The target was the histone deacetylase complex subunit SAP18 from Drosophila melanogaster.

Target sequence: MANVESMIVEEKTQVKQIDREKTCPMLLRVFCSTGRHHSVSEYMFGNVPTNELQIYTWQDATLHELTSLVRDVNPDTRKKGTYFDFAVVYPNFRSNHFQMREIGVTCTGQKGIDDNKTLAQAKFSIGDFLDISITPPNRLPPTARRQRPY

Starting nanobody (VHH), numbered sequentially along the chain: QVQLVESGGALVQPGGSLRLSCAASGFTVSDNSMSWYRQAPGKEREWVAAIRPTFGTTSYEDSVKGRFTISRDDARNTVYLQMNSLKPEDTAVYYCARYYTGSGGFGDYWGQGTQVTVSS

Modelled complex:
Amino acid sequence: MANVESMIVEEKTQVKQIDREKTCPMLLRVFCSTGRHHSVSEYMFGNVPTNELQIYTWQDATLHELTSLVRDVNPDTRKKGTYFDFAVVYPNFRSNHFQMREIGVTCTGQKGIDDNKTLAQAKFSIGDFLDISITPPNRLPPTARRQRPY
Amino acid sequence: QVQLVESGGALVQPGGSLRLSCAASGFTVSDNSMSWYRQAPGKEREWVAAIRPTFGTTSYEDSVKGRFTISRDDARNTVYLQMNSLKPEDTAVYYCARYYTGSGGFGDYWGQGTQVTVSS
Repeated sequence: MANVESMIVEEKTQVKQIDREKTCPMLLRVFCSTGRHHSVSEYMFGNVPTNELQIYTWQDATLHELTSLVRDVNPDTRKKGTYFDFAVVYPNFRSNHFQMREIGVTCTGQKGIDDNKTLAQAKFSIGDFLDISITPPNRLPPTARRQRPY
Repeated sequence: QVQLVESGGALVQPGGSLRLSCAASGFTVSDNSMSWYRQAPGKEREWVAAIRPTFGTTSYEDSVKGRFTISRDDARNTVYLQMNSLKPEDTAVYYCARYYTGSGGFGDYWGQGTQVTVSS
């Protein structure tokens, strides 16, 4: 006699505590691109994409916090409505290739479900890369530039 | 200088157990992905197991899953492969390797290998 039963699990706020003053930060190697992620082939053969951003941070860093750091050094990303699509680049030992796993999305000026997701929750490991696809808001007026229906 | 030294290979009967060791120097094993590979006579080298840094996430080739366990001892800078329920088809030279992103694939440093022979 087996019953399938739905359970409501109430979970108290869990605070994963890292004492940042007593813990060495890890190096986060970050690669941004407009409107797309880099191809995994750009990470092969000891290569990485151009314009590496190096962030020293901790496993409790959230995607919201990381978005703020990128915005501080990248003026193209400061407009409200800019989306940040985060992915981790990590090895596949069977195939000898890197692979990419999207971990969440944030948007400047909007709260999002992924804002509080941490690097630990995304299982970011030392030596992984962070690849960010940054999509600006598409609000430019129609002018003499290339124009497409919206 | 990066160096990997495998040990613990032996002749063992089917159903037996062995533990292989991979002593590393010149880098910290817990900061790197580490793997075991094996090569049987006349066959290509094949991946067996890996352990990732940070969370110690492990992965295994299907034919060894449940029988082999990769682990590491961070204080000794050493990687282990515990092999249980050994079969004749596990006979091979076993190599330890560090993850490689350079000019040709994974495993940028390899040990000399250690021979495991499973025979009646």

All structures and outcomes described here were computed, and none was measured experimentally.

The first mutant, F55G, removed a CDR2 ring that rested against target A120 and K123. It was predicted to bind far worse than the starting design, which remained the working design. The binder could no longer be placed reliably on the target, probably because glycine gave up the packing and made the loop more flexible.

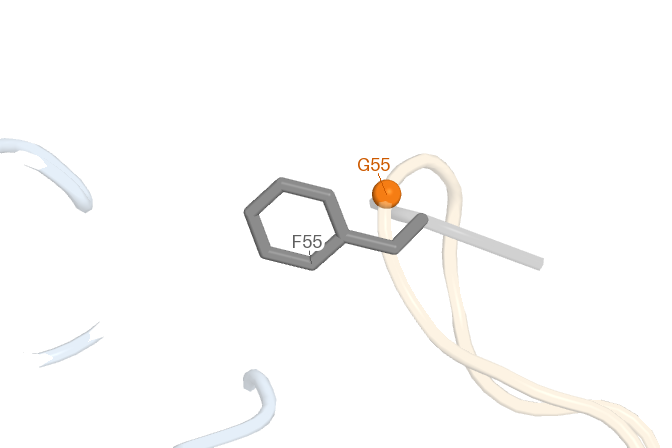
Close-up of F55G with the old binder laid onto the new pose, the old side chain in gray and the new residue in orange; target residues, blue in close-ups, are too distant to be drawn here. The close-ups each come from a single predicted structure, whose polar contacts are dashed; the text counts only contacts that most of the models share.

A50V enlarged a CDR2 side chain that touched target F93. Predicted affinity fell sharply, and no dependable complex emerged. The space beside the target ring may have been too tight for a branched side chain.

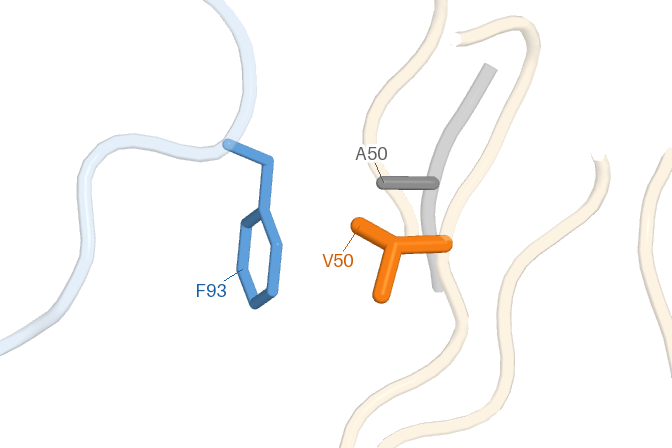
Close-up of A50V with target F93.

F55E put a carboxylate in place of the ring lying on target A120 and K123. The mutation was predicted to be highly damaging, and the binding mode became uncertain. Although glutamate could in principle pair with the lysine, the site appeared to depend more on nonpolar contact.

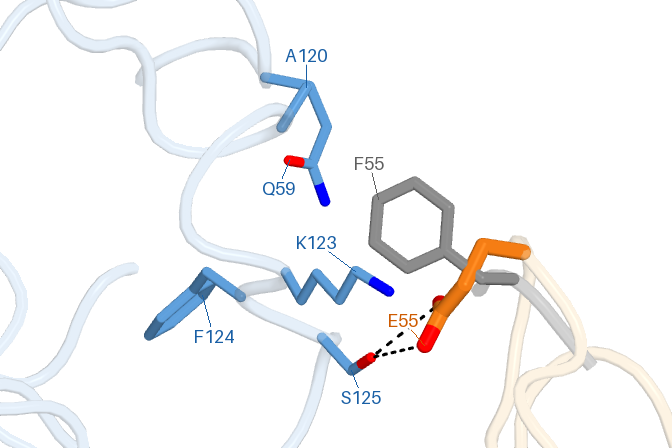
Close-up of F55E with target Q59, A120, K123, F124 and S125.

T54N altered a CDR2 threonine that packed against target S125 and hydrogen-bonded to the backbone of target I126. This was predicted to impair binding severely, leaving no well-defined pose. Asparagine can also form hydrogen bonds, but its longer reach and flat amide probably did not reproduce the geometry of the threonine hydroxyl.

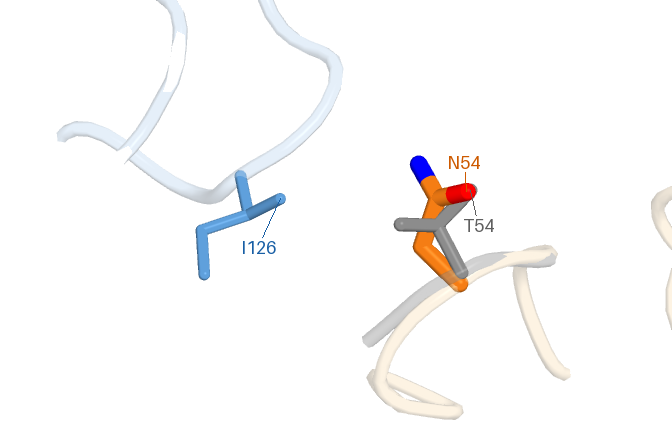
Close-up of T54N with target I126, the old binder laid onto the new pose.

In CDR3, F106L replaced a ring that contacted target N96 and H97. The mutation was predicted to be neutral and was not kept. Leucine still touched N96 but not H97, and binder R52 came close to the like-charged target R101. An aromatic ring seemed dispensable at this position.

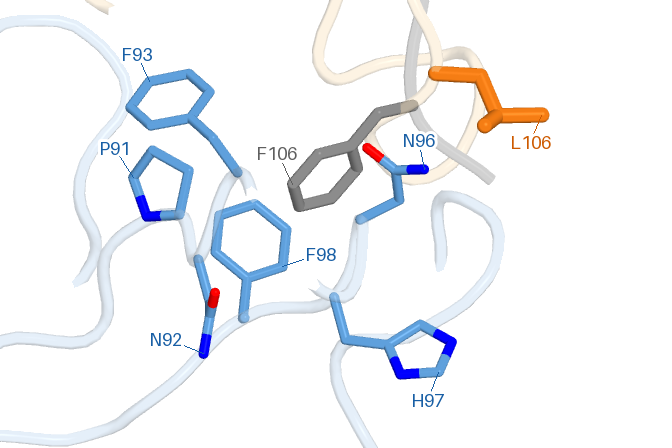
Close-up of F106L with target P91, N92, F93, N96, H97 and F98.

R52Y exchanged a CDR2 arginine that both lay against target F93 and formed a salt bridge with target D128. The mutant was predicted to bind much worse. Its placement was too uncertain to assign contacts, but tyrosine cannot form the salt bridge, and its rigid ring may also have fitted poorly.

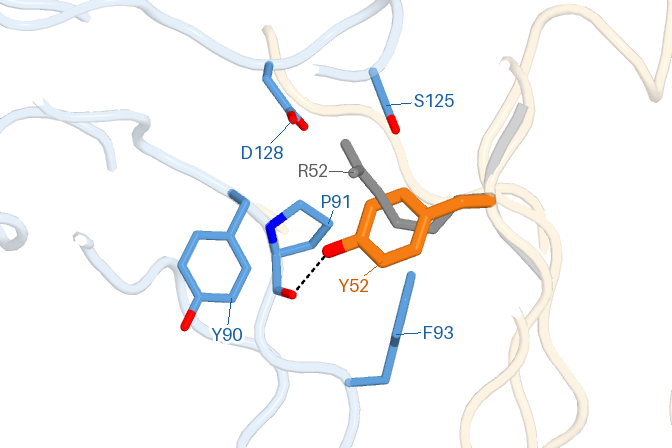
Close-up of R52Y with target Y90, P91, F93, S125 and D128, the old binder laid onto the new pose.

S33P changed a CDR1 residue that also touched target F93. It was predicted to be strongly deleterious, and no reliable pose was obtained. Proline restricts the backbone and lacks an amide hydrogen, so it may have distorted the binder surface around the target ring.

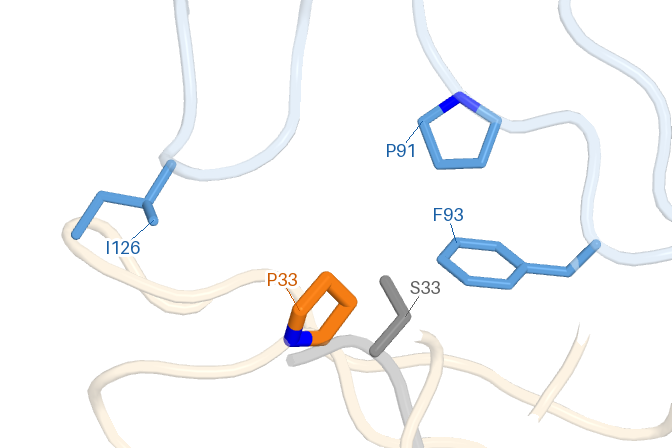
Close-up of S33P with target P91, F93 and I126.

F55Q substituted a neutral amide for the ring that met target A120 and K123. Predicted affinity fell steeply, and the binder had no clear placement. Because glutamine fared like glutamate and glycine, loss of the large hydrophobic ring was a likelier common cause than charge or flexibility.

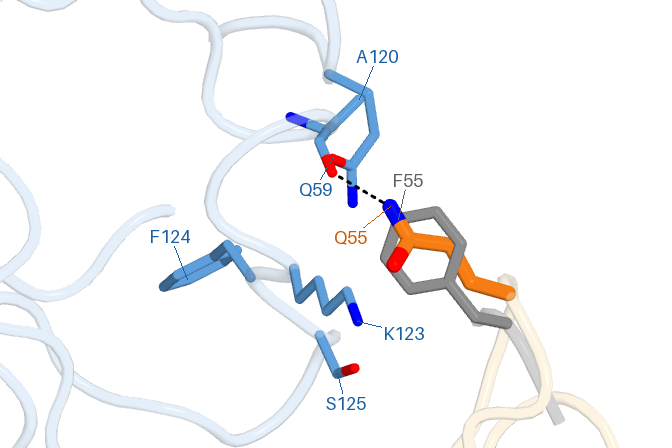
Close-up of F55Q with target Q59, A120, K123, F124 and S125.

R52M placed a long, uncharged side chain where arginine had engaged target F93 and D128. This was predicted to impair binding greatly, and the modelled complex was unreliable. Neither methionine nor tyrosine could stand in for arginine, suggesting that packing was insufficient without the charge pairing to D128.

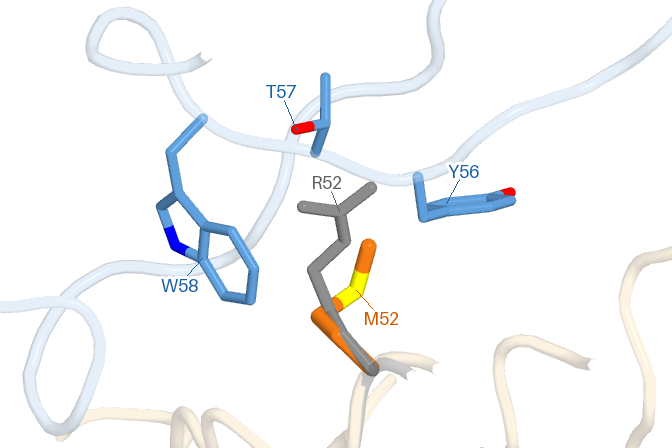
Close-up of R52M with target Y56, T57 and W58, the old binder laid onto the new pose.

G102F added a ring to a CDR3 glycine that shared a backbone-to-backbone hydrogen bond with target G46. The mutation was predicted to be tolerated, without benefit, and the working design stayed the same. F102 made no persistent target contact. Binder Y99 lost its packing against target P91 but gained packing and a hydrogen bond with target N96, plus a hydrogen bond to the target F93 backbone. These gains may have offset the losses.

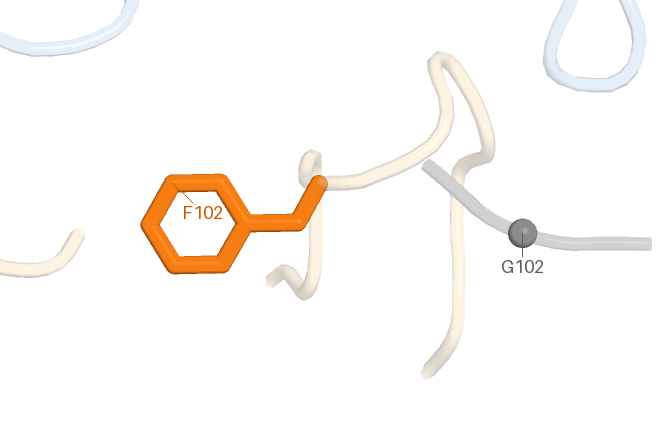
Close-up of G102F with the old binder laid onto the new pose and no target residue near enough to be drawn.

D108F replaced a CDR3 aspartate that had no consistent contact with the target. It was predicted to improve binding, and this mutant became the working design. F108 packed against target N96, the backbones of binder G102 and S103 gained hydrogen bonds to target R29, and the binder G104 backbone bonded to that of target N47. The benefit could have come from the new packing, from a repositioned CDR3, or from both.

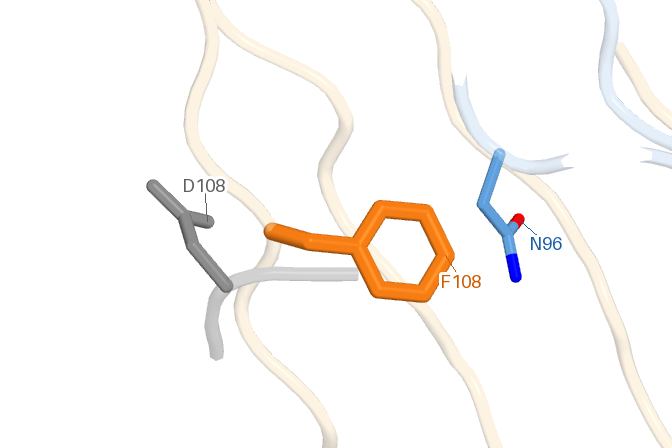
Close-up of D108F with target N96.

On the D108F background, G105R changed a CDR3 glycine whose backbone hydrogen-bonded to that of target G46. Predicted affinity fell far below that of the working design. R105 found no stable partner, the hydrogen bonds from binder Y37 and T54 to the backbones of target F93 and I126 disappeared, and binder T101 left target F98. New contacts, from binder R52 to target Y90 and from binder Y60 and D62 to target R94, did not compensate. Glycine probably allowed a close approach or loop shape that arginine could not, with effects across the interface.

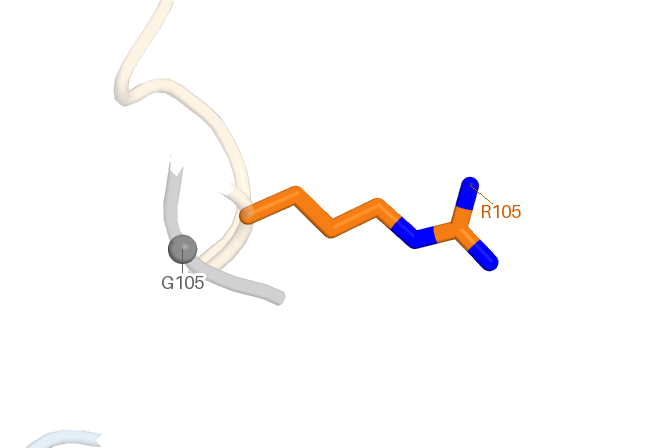
Close-up of G105R with the old binder laid onto the new pose and no target residue near enough to be drawn.

Y99F removed the hydroxyl from a CDR3 ring seated against target P91, F93 and F98. The change was predicted to be neutral and was not carried forward. Phenylalanine kept the same partners, suggesting that the ring mattered more than the hydroxyl. Elsewhere, binder D62 took over from E61 in a salt bridge with target R94, and binder R52 lost contact with target F93. Binder T101 traded packing against target F98 for a hydrogen bond to the target G127 backbone, and the binder G105 backbone bonded to target R29.

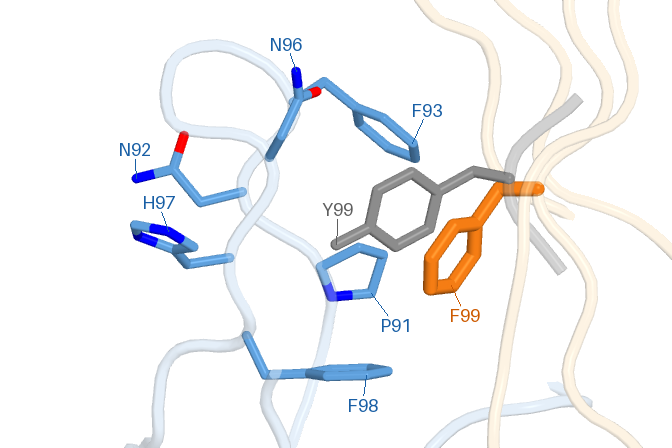
Close-up of Y99F with target P91, N92, F93, N96, H97 and F98.

S103G removed the side chain of a CDR3 residue whose backbone hydrogen-bonded to target R29. The mutant was predicted to bind worse, so serine was retained. G103 only grazed target G46 and N47, binder G102 and G104 lost their bonds to target R29 and N47, and binder Y99 left target P91. Binder P53, F55 and Y99 picked up contacts with target I126, Q59 and F93, respectively. An extra glycine in this glycine-rich stretch may have made it too mobile to hold its backbone bonds.

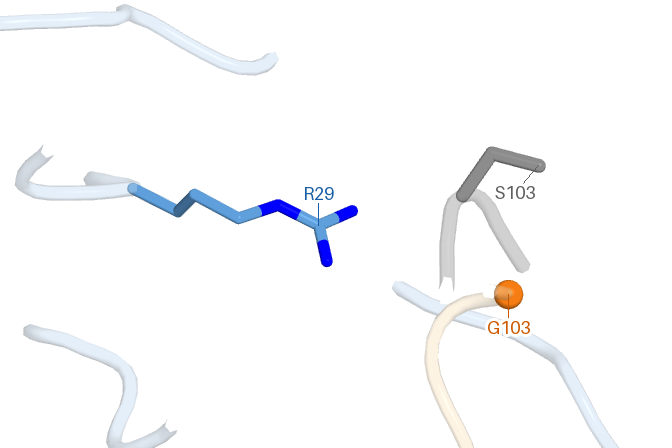
Close-up of S103G with target R29.

Y99W enlarged the ring that contacted target P91, F93 and F98. Predicted affinity rose, and the mutation joined D108F in the working design. Tryptophan kept those contacts and also reached target N92, N96 and H97, although the backbone bond between binder G104 and target N47 was lost. Given the neutral prediction for phenylalanine, the broader surface of the indole was the likely source of the gain.

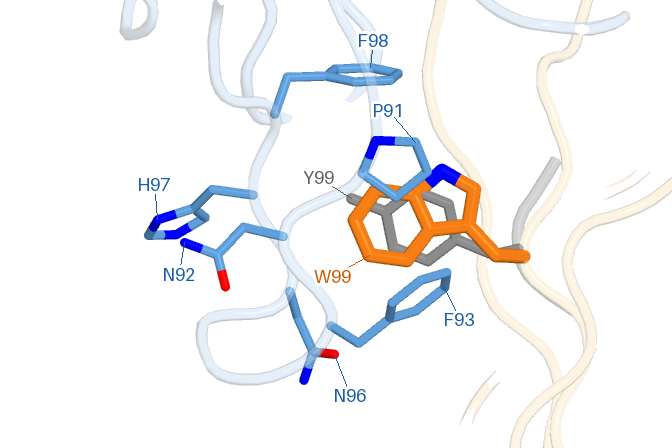
Close-up of Y99W with target P91, N92, F93, N96, H97 and F98.

F106Q introduced an amide in place of a ring that now lay against target N96 and F98. The mutation was predicted to be advantageous and was kept. Glutamine preserved the contact with F98 and hydrogen-bonded to the N96 backbone, while binder R52 gained packing against target P91. Leucine, neutral on the earlier background, could not donate such a bond from its side chain, so the added polar interaction plausibly explained the benefit.

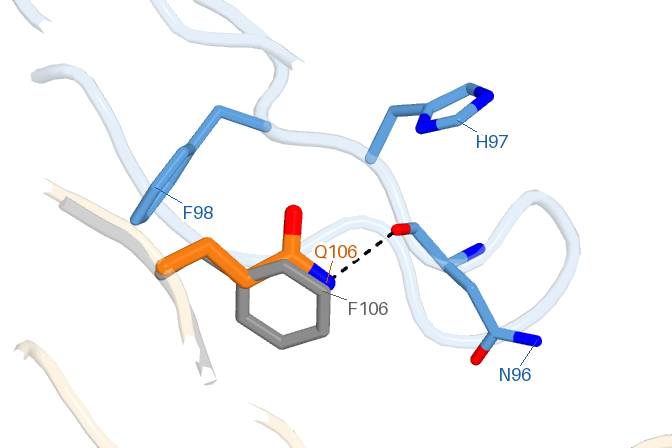
Close-up of F106Q with target N96, H97 and F98.

The best design overall combined D108F, Y99W and F106Q, all in CDR3. It was predicted to bind far better than the starting nanobody, and its interface was modelled with confidence.

Final sequence: QVQLVESGGALVQPGGSLRLSCAASGFTVSDNSMSWYRQAPGKEREWVAAIRPTFGTTSYEDSVKGRFTISRDDARNTVYLQMNSLKPEDTAVYYCARWYTGSGGQGFYWGQGTQVTVSS

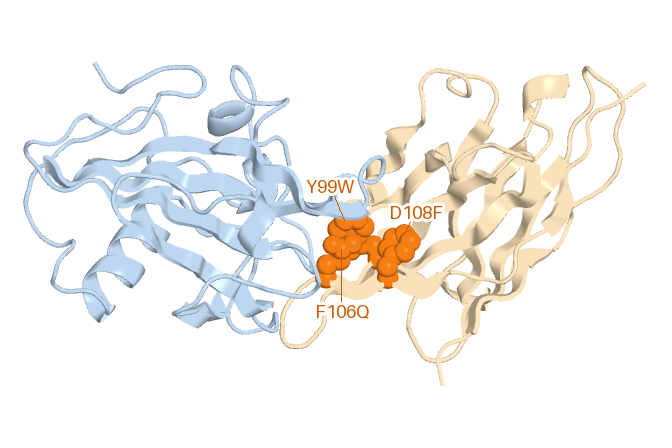
The whole final complex, with the target in pale blue, the binder in pale orange and the side chains introduced by Y99W, F106Q and D108F as orange spheres.

Taken together, the predictions favored a binder that surrounded target F93, here with S33, W47, A50, R52 and W99, while framework Y37 hydrogen-bonded to the F93 backbone and to target N96. In CDR1 and CDR2 they favored the starting chemistry: small residues at 33 and 50, arginine at 52 to pair with target D128, threonine at 54 to bond to the target I126 backbone, and a hydrophobic ring at 55 against target A120 and K123.

In CDR3, the predictions favored a broad aromatic side chain at 99 to cover target P91, F93 and N96 to F98, and a side chain at 106 able to touch target F98 while bonding to the N96 backbone. Phenylalanine was preferred to aspartate at 108, although it was not among the final contacts and may have acted indirectly. Binder residues 102 to 105 engaged target R29 and G46 through their backbones, with serine preferred at 103 and glycine at 105. The changes to avoid, according to the predictions, were proline at 33, added bulk at 50 or 105, loss of the charge at 52, asparagine at 54, glycine or a polar side chain at 55, and a further glycine at 103.